# Fitting a helical minibinder to an acidic face of calpastatin

This site on calpastatin from Qipengyuania posed a problem of mixed chemistry. Its helices carry many glutamates and aspartates, interspersed with phenylalanines and smaller nonpolar residues. Burying nonpolar surface is generally favorable, but stripping water from a neighboring carboxylate is costly unless something replaces it.

The target sequence, possibly one domain of the protein: MSTTTIERGRFAHFLSAQDGGTFERALGEIRSGAKTTHWMWFIFPQIAGLGSSANARKFALASAAEAAQFAAHDELGPRLFEATEALLDWAGTLSAEDILGPVDTVKLRSSMTLFEAACSAEDAQVFADVLDRFFDGERDPLTLAKL

The starting minibinder, 81 residues long: VSEPRSFEELLRQWGLEDPVLLEKARRIEASDDLDRAYRAFTPAVSRVMRERGAGLARIWAFFRAARRQLRRLQAERARAQ

The two are predicted to dock like this:
């Protein structure tokens, strides 16, 4: 059995949010260097407790263990990697704020901090690279306090 | 090792000549919507690689190479227009 009903149900709202071409649009915006539509919450999820909006609560990951399951998900993991690598392609050319704006830049640091902590050191390298190149190596202390 | 000329060659270079994966690779090459076809391809590759014992870093390294191939195909189609 390739995917369990529990795993699909747990992340079904992420898959639904990314369906209908939404993931492809988000990836295209990153590749173009400027986010212009609203997708931050479900492309780069954060740990629960950081945001107060309905979407922040809907797409929050409850723990490092849940974040690890997200990264290992057969559909969501590769998408997270693709979006993260697309950001890294701009390192040295555009800042995170140039691409995402100031609010979503804060969310990016939190998300990358979460996934770096959730994955093995080898698997976490892509997230560590974002933190090093866009954030001067600074991890998000609010995320770390909630692990 | 030279850059692959197709998604099928990419799979061959990585030892991933599974029939389901090869069919999906051919669908990308034939598709009018490269991003949609690629999206269907990635979960299938991830599943096969995991079943064969690959860790996440190895799976994601494949997708780094696959993204380079996708970008090459996109550029080729843009020039043909």
């Amino acid at each position: 059995m390739s995917t369990t009903t529990i795993e699909r149900g747990r992340f079904a709202h992420f898959l639904s949010a990314q369906d209908g071409g939404t993931f492809e649009r988000a990836l295209g915006e990153i590749r173009s260097g400027a986010k212009t539509t609203h997708w931050m919450w479900f492309i780069f999820p954060q740990i629960a407790g950081l945001g107060s909006s309905a979407n922040a609560r809907k797409f929050a990951l409850a723990s490092a263990a849940e974040a690890a399951q997200f990264a290992a998900h057969d559909e969501l993991g590769p998408r997270l990697f693709e979006a993260t690598e697309a950001l890294l392609d701009w390192a040295g050319t555009l800042s995170a704020e140039d691409i995402l704006g100031p609010v979503d830049t804060v969310k990016l640091r939190s998300s990358m901090t979460l996934f770096e902590a959730a994955c093995s050191a080898e698997d976490a390298q892509v997230f560590a690279d974002v933190l090093d190149r866009f954030f001067d190596g600074e991890r998000d202390p609010l995320t770390l306090a909630k692990l | 090792v030279s850059e692959p000329r197709s998604f099928e060659e990419l799979l061959r270079q990585w030892g991933l000549e599974d029939p389901v994966l090869l069919e999906k690779a051919r669908r990308i090459e034939a598709s009018d919507d490269l991003d949609r076809a690629y999206r269907a391809f990635t979960p299938a590759v991830s599943r096969v690689m995991r079943e064969r014992g690959a860790g996440l870093a190895r799976i994601w390294a494949f997708f780094r190479a696959a993204r380079r191939q996708l970008r090459r195909l996109q550029a080729e189609r843009a020039r043909a227009q």

The binder faced the target with its third and fourth helices. Each mutant was made from the current lead, initially the starting design, and compared with it. All structures and binding outcomes here were computed, and none came from an assay.

## 1. Arg50→Trp

Arg50→Trp was a large loss for predicted binding. On binder helix 3, Arg50 had formed a salt bridge with target Asp74 and a hydrogen bond to the backbone of target Ala72. Tryptophan has neither the charge nor the flexible reach of arginine, which probably explained the loss, although the mutant could not be placed reliably on the target.

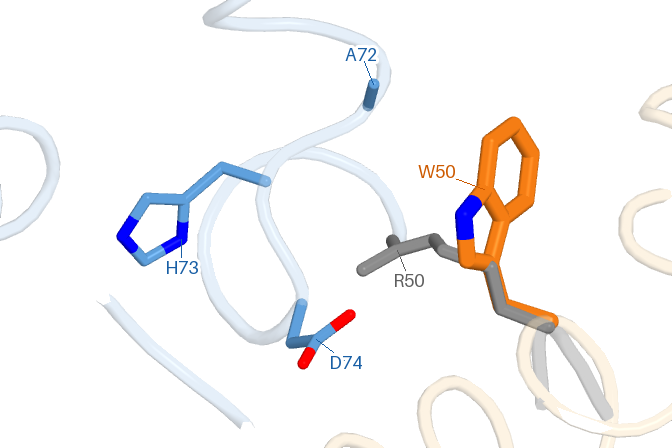
Arg50→Trp overlaid on the lead's pose, with the old side chain in gray, the new one in orange, and target Ala72, His73 and Asp74 in blue. Here and below, any dashes link polar atoms that lie close in one sampled model; a bond that most other predictions lack is treated as absent in the text.

## 2. Tyr38→Asn, Ser46→Tyr and Leu70→Asp

For modelled binding to the target, combining Tyr38→Asn, Ser46→Tyr and Leu70→Asp was severely detrimental. On helix 3, Tyr38 had only grazed target Glu82, while Ser46 rested against target Asp74. Leu70, on helix 4, had no consistent target partner. No dependable complex emerged. A bulky ring at 46 may have crowded the interface, or aspartate may have destabilized helix 4, but the effects could not be separated.

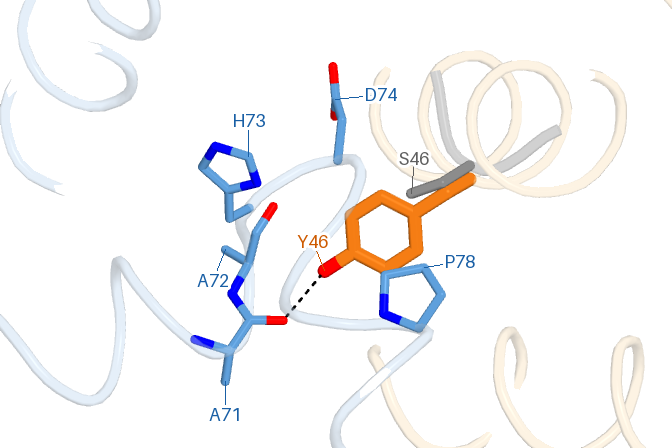
Ser46→Tyr beside target Ala71, Ala72, His73, Asp74 and Pro78.

## 3. Ala57→Glu, Arg67→Lys and Arg71→Gln

Predicted engagement of the target by the mutant carrying Ala57→Glu, Arg67→Lys and Arg71→Gln waned sharply. All three positions lay on helix 4. Ala57 had nestled against target Glu122 and Asp123, and both arginines had paired with target Asp89. The new contacts were unresolved, but adding an acid beside other acids while disturbing salt bridges was a plausible combined penalty.

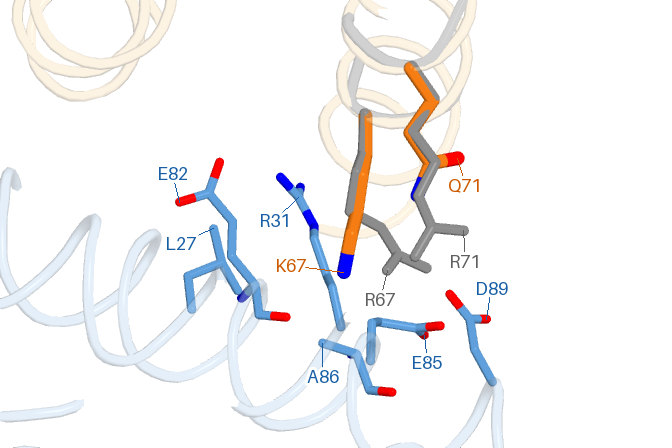
Arg67→Lys and Arg71→Gln overlaid on the lead's pose, near target Arg31, Glu82, Glu85 and Asp89.

## 4. Phe63→Tyr

Phe63→Tyr was a loss for computed binding. From helix 4, Phe63 had lain against target Pro78 and Phe81. Tyrosine adds only a hydroxyl, but that group needs room and a hydrogen-bond partner, and this nonpolar patch may have offered neither. The mutant's position was too uncertain to confirm this.

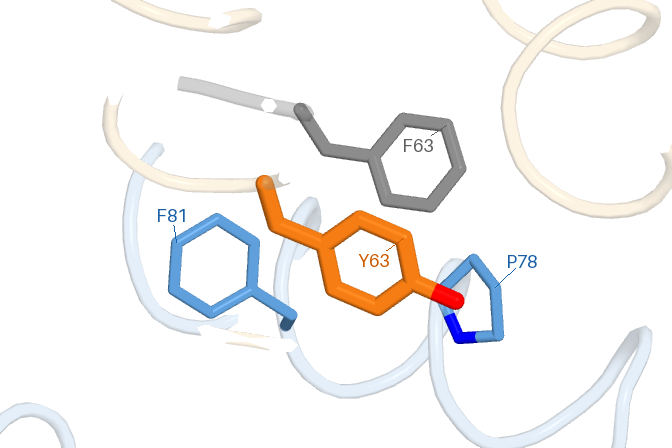
Phe63→Tyr with target Pro78 and Phe81.

## 5. Arg64→Pro

For binding to the target, Arg64→Pro was predicted to be highly detrimental. Arg64 had done double duty, leaning on target Phe81 and forming a salt bridge with target Glu85. Proline lacks both the charge and the backbone NH that a helix uses for hydrogen bonding, so it may also have distorted helix 4. No trustworthy bound arrangement was found.

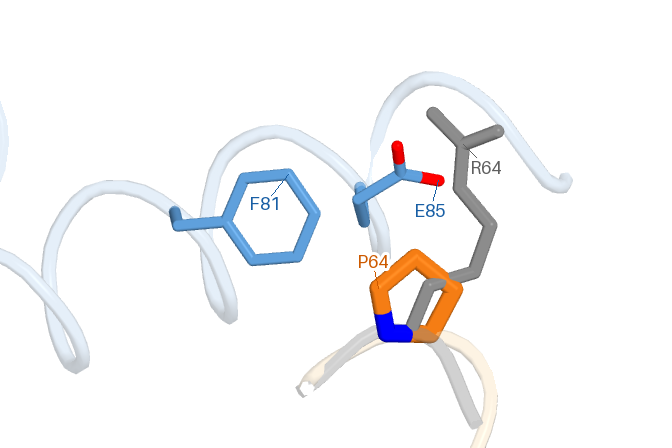
Arg64→Pro superimposed on the lead's pose, beside target Phe81 and Glu85.

## 6. Ser46→Asn, Leu56→Lys and Phe63→Ile

With Ser46→Asn, Leu56→Lys and Phe63→Ile, modelled engagement of the target fell steeply. Leu56, on helix 4, had covered target Ala71, Ala72 and Asp123, while Ser46 met target Asp74 and Phe63 met target Pro78 and Phe81. A charge at 56 and the loss of a flat ring at 63 could both have spoiled the packing. With simultaneous swaps and no reliable structure, none could be singled out.

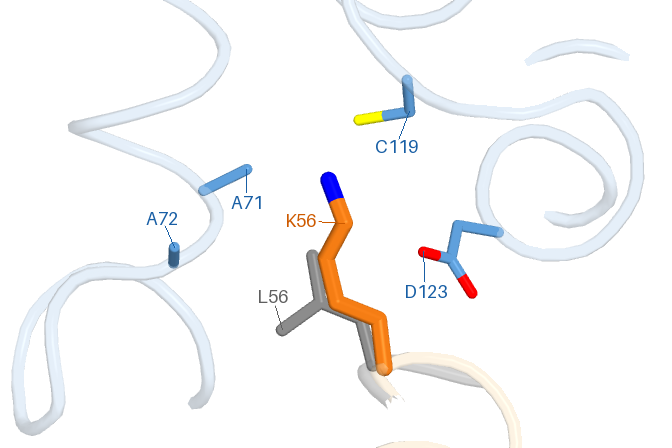
Leu56→Lys overlaid on the lead's pose, with target Ala71, Ala72, Cys119 and Asp123.

## 7. Arg67→Lys

Arg67→Lys on its own was a loss for predicted binding. Arg67 had paired with target Asp89 while lying near the like-charged target Arg31. Lysine kept the positive charge, so the loss suggested that arginine's longer reach or broader hydrogen-bonding group mattered. Where the lysine would sit remained unclear.

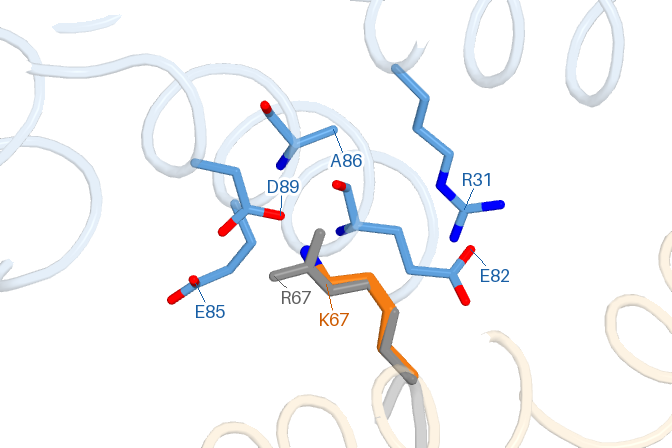
Arg67→Lys superimposed on the lead's pose, among target Arg31, Glu82, Glu85 and Asp89.

## 8. Pro43→Arg

For computed binding, Pro43→Arg was detrimental. Pro43, on helix 3, had sat against target Asp74 and Glu75. A positive charge might seem a natural match for those acids, yet the mutant had no well-defined placement. Proline's compact shape, or its effect on the backbone, may have counted for more. The starting design remained the current lead.

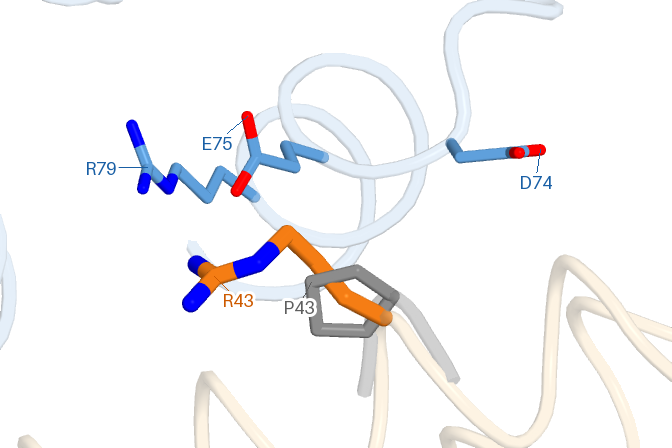
Pro43→Arg overlaid on the lead's pose, near target Asp74, Glu75 and Arg79.

## 9. Arg39→Tyr

Predicted engagement of the target by the Arg39→Tyr mutant intensified. On helix 3, Arg39 had formed salt bridges with target Asp19 and Glu24, but lay close to target Arg79. Tyrosine instead settled against target Phe23, Glu24, Leu27 and Glu82, while binder Arg64 lost its contact with target Phe81. Covering nonpolar surface and removing a repulsion apparently outweighed the salt bridges, which are often worth little when exposed to water. This mutant became the current lead.

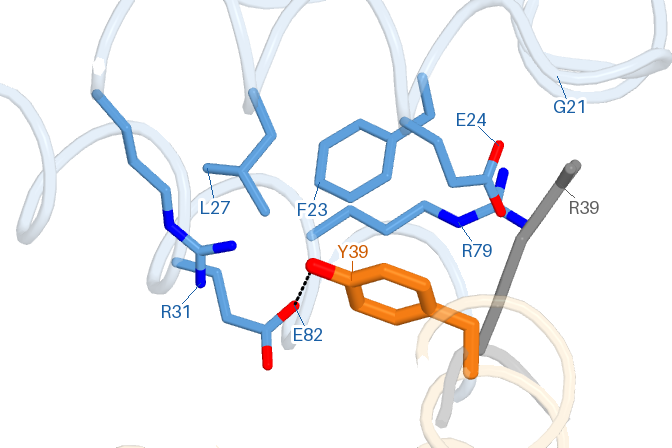
Arg39→Tyr among target Phe23, Glu24, Leu27, Arg79 and Glu82.

## 10. Asp35→Glu

Asp35→Glu was roughly binding-neutral in the predictions. Asp35, on helix 3, had only brushed target Glu24, whereas the longer glutamate made a salt bridge with target Arg31. Meanwhile, binder Arg67 traded a salt bridge with target Glu82 for one with target Glu85. The added ion pair may barely have repaid the cost of ordering a flexible side chain, and the swap was not kept.

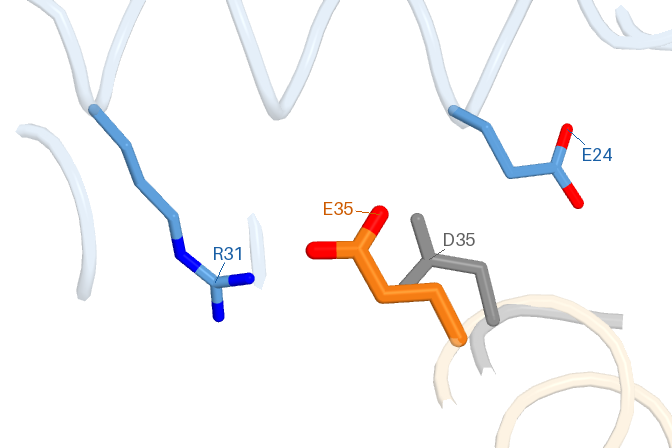
Asp35→Glu with target Glu24 and Arg31.

## 11. Pro43→Tyr

For modelled binding to the target, Pro43→Tyr was strongly detrimental. In the current lead, Pro43 touched target Glu75, but the tyrosine mutant gave no credible complex. Both a charged and an aromatic replacement had now fared worse, consistent with limited space or a need for proline's backbone geometry.

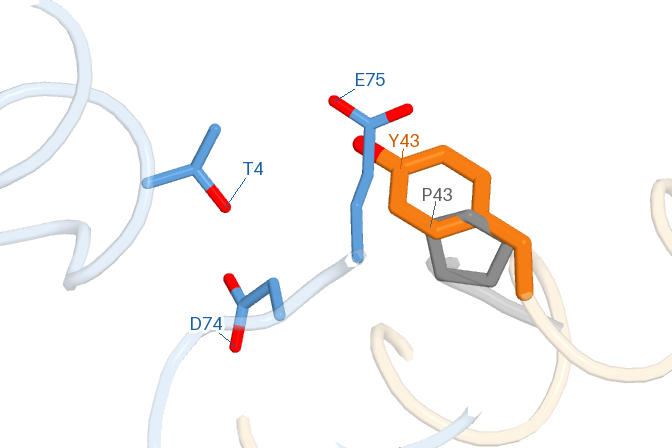
Pro43→Tyr near target Thr4, Asp74 and Glu75.

## 12. Ala57→Leu

Computed engagement of the target by the Ala57→Leu mutant dropped sharply. Ala57 had fitted against target Glu122 and Asp123, close enough for its backbone to hydrogen-bond to the latter. A larger side chain probably obstructed that approach, as glutamate may have done in mutant 3, though neither mutant could be positioned with confidence.

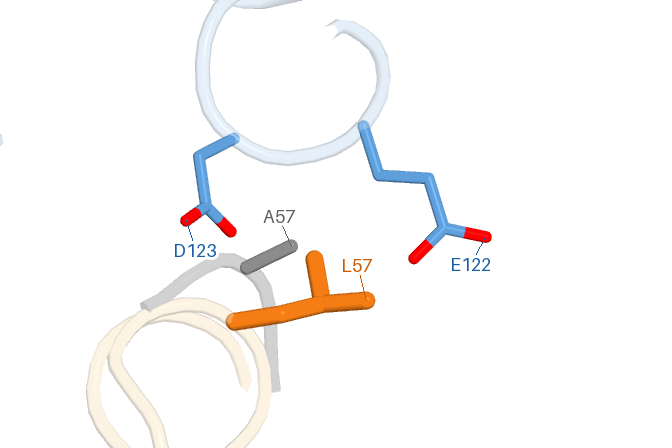
Ala57→Leu beside target Glu122 and Asp123.

## 13. Glu51→Asp

Glu51→Asp was a loss for predicted binding. Neither residue at this helix 3 position made a lasting contact with the target, so the contacts did not explain the result. Aspartate's lower tendency to form helices was one possible cause.

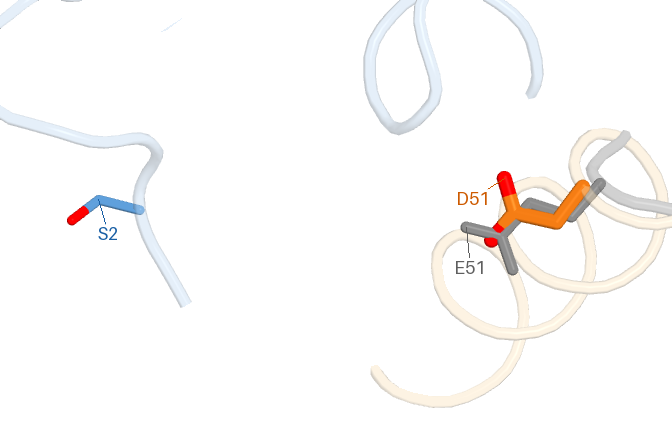
Glu51→Asp shown with target Ser2.

## 14. Leu56→Ser

For binding to the target, Leu56→Ser was computed to be very detrimental. Small, polar serine was unlikely to fill the space that leucine had occupied against target Ala71, Ala72 and Asp123, and no convincing complex was obtained. This suggested a need for nonpolar bulk, which also fitted the result for mutant 6 with its lysine here.

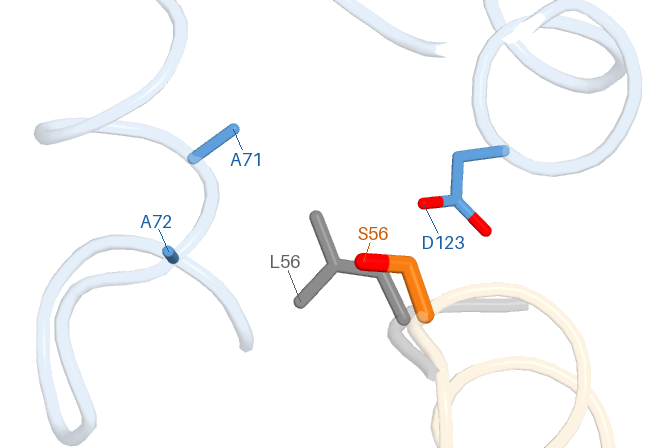
Leu56→Ser superimposed on the lead's pose, with target Ala71, Ala72 and Asp123.

## 15. Arg58→Glu, Trp60→Phe and Arg71→Asp

With Arg58→Glu, Trp60→Phe and Arg71→Asp, all on helix 4, predicted engagement of the target strengthened. Position 58 had no regular target partner before or after. Phe60 kept tryptophan's contacts with target Phe81 and Val126 but no longer reached target Phe127. The charge reversal at 71 replaced a salt bridge to target Asp89 with one to target Arg31, illustrating that an acidic face can still offer a partner for an acid. This comparison could not apportion the gain, and all three swaps joined Tyr39 in the current lead.

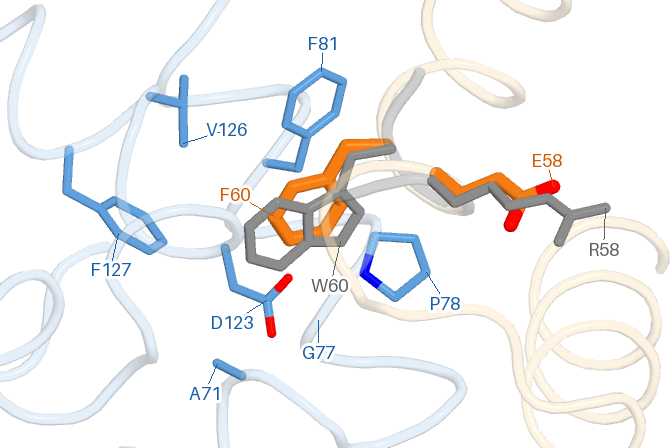
Trp60→Phe and Arg58→Glu, with target residues including Phe81, Val126 and Phe127.

## 16. Phe60→Trp

Phe60→Trp was a large gain for predicted binding. Phenylalanine had touched target Phe81 and Val126, whereas the restored tryptophan spanned target Ala71, Phe81 and Phe127. Its larger ring system probably filled this nonpolar patch better, even though binder Tyr38 lost a hydrogen bond to target Glu82 and binder Phe63 lost contact with target Phe81.

The swap was kept, leaving only Glu58 and Asp71 as differences from mutant 9. That pair was therefore favorable as a unit and had probably masked a cost of Phe60 in mutant 15.

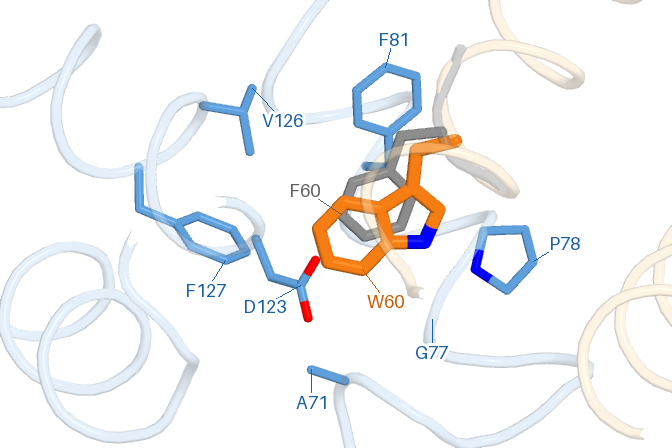
Phe60→Trp among target Ala71, Phe81, Val126 and Phe127.

## The best design and what the target wanted

Mutant 16 was the best design overall. It carried Arg39→Tyr, Arg58→Glu and Arg71→Asp, had a confidently modelled interface, and was predicted to bind far better than the start.

Its sequence: VSEPRSFEELLRQWGLEDPVLLEKARRIEASDDLDRAYYAFTPAVSRVMRERGAGLAEIWAFFRAARRQLDRLQAERARAQ

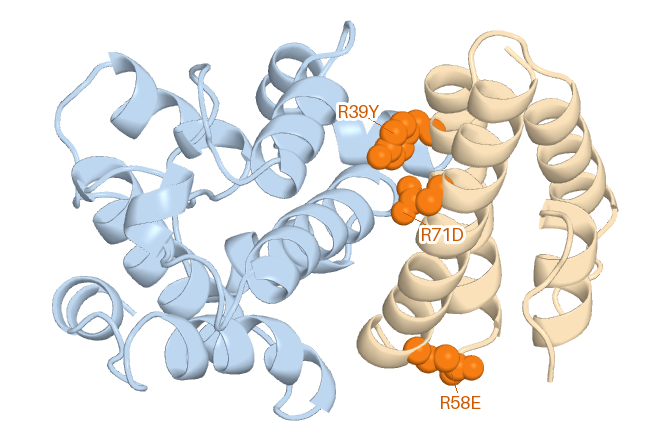
The whole final complex, with the target in pale blue, the binder in pale orange and the side chains that differ from the start as orange spheres.

The predictions favored a nonpolar core on binder helix 4: leucine at 56 against target Ala71 and Ala72, tryptophan at 60 against target Phe81 and Phe127, and phenylalanine at 63 against target Pro78. On helix 3, they preferred tyrosine to arginine at 39, where the final ring met target Phe23 and Glu24 and the residue hydrogen-bonded to target Glu82. Compact residues suited the close approaches, with proline at 43 and alanine at 57.

Around that core, the favored design matched charges locally. Binder Arg50, Arg64 and Arg67 paired with target Asp74, Glu85 and Glu82, respectively, and binder Ser46 also hydrogen-bonded to target Asp74. Binder Asp71 paired with target Arg31, although its contribution was never separated from that of Glu58.

The predictions argued against bulk at binder positions 43 and 57, added polarity at 56 and 63, a smaller ring at 60, proline at 64, and giving up arginine at 50 or 67. Despite the target's acidity, they favored well-fitted packing and specific charge partners over simply making the binder more positive.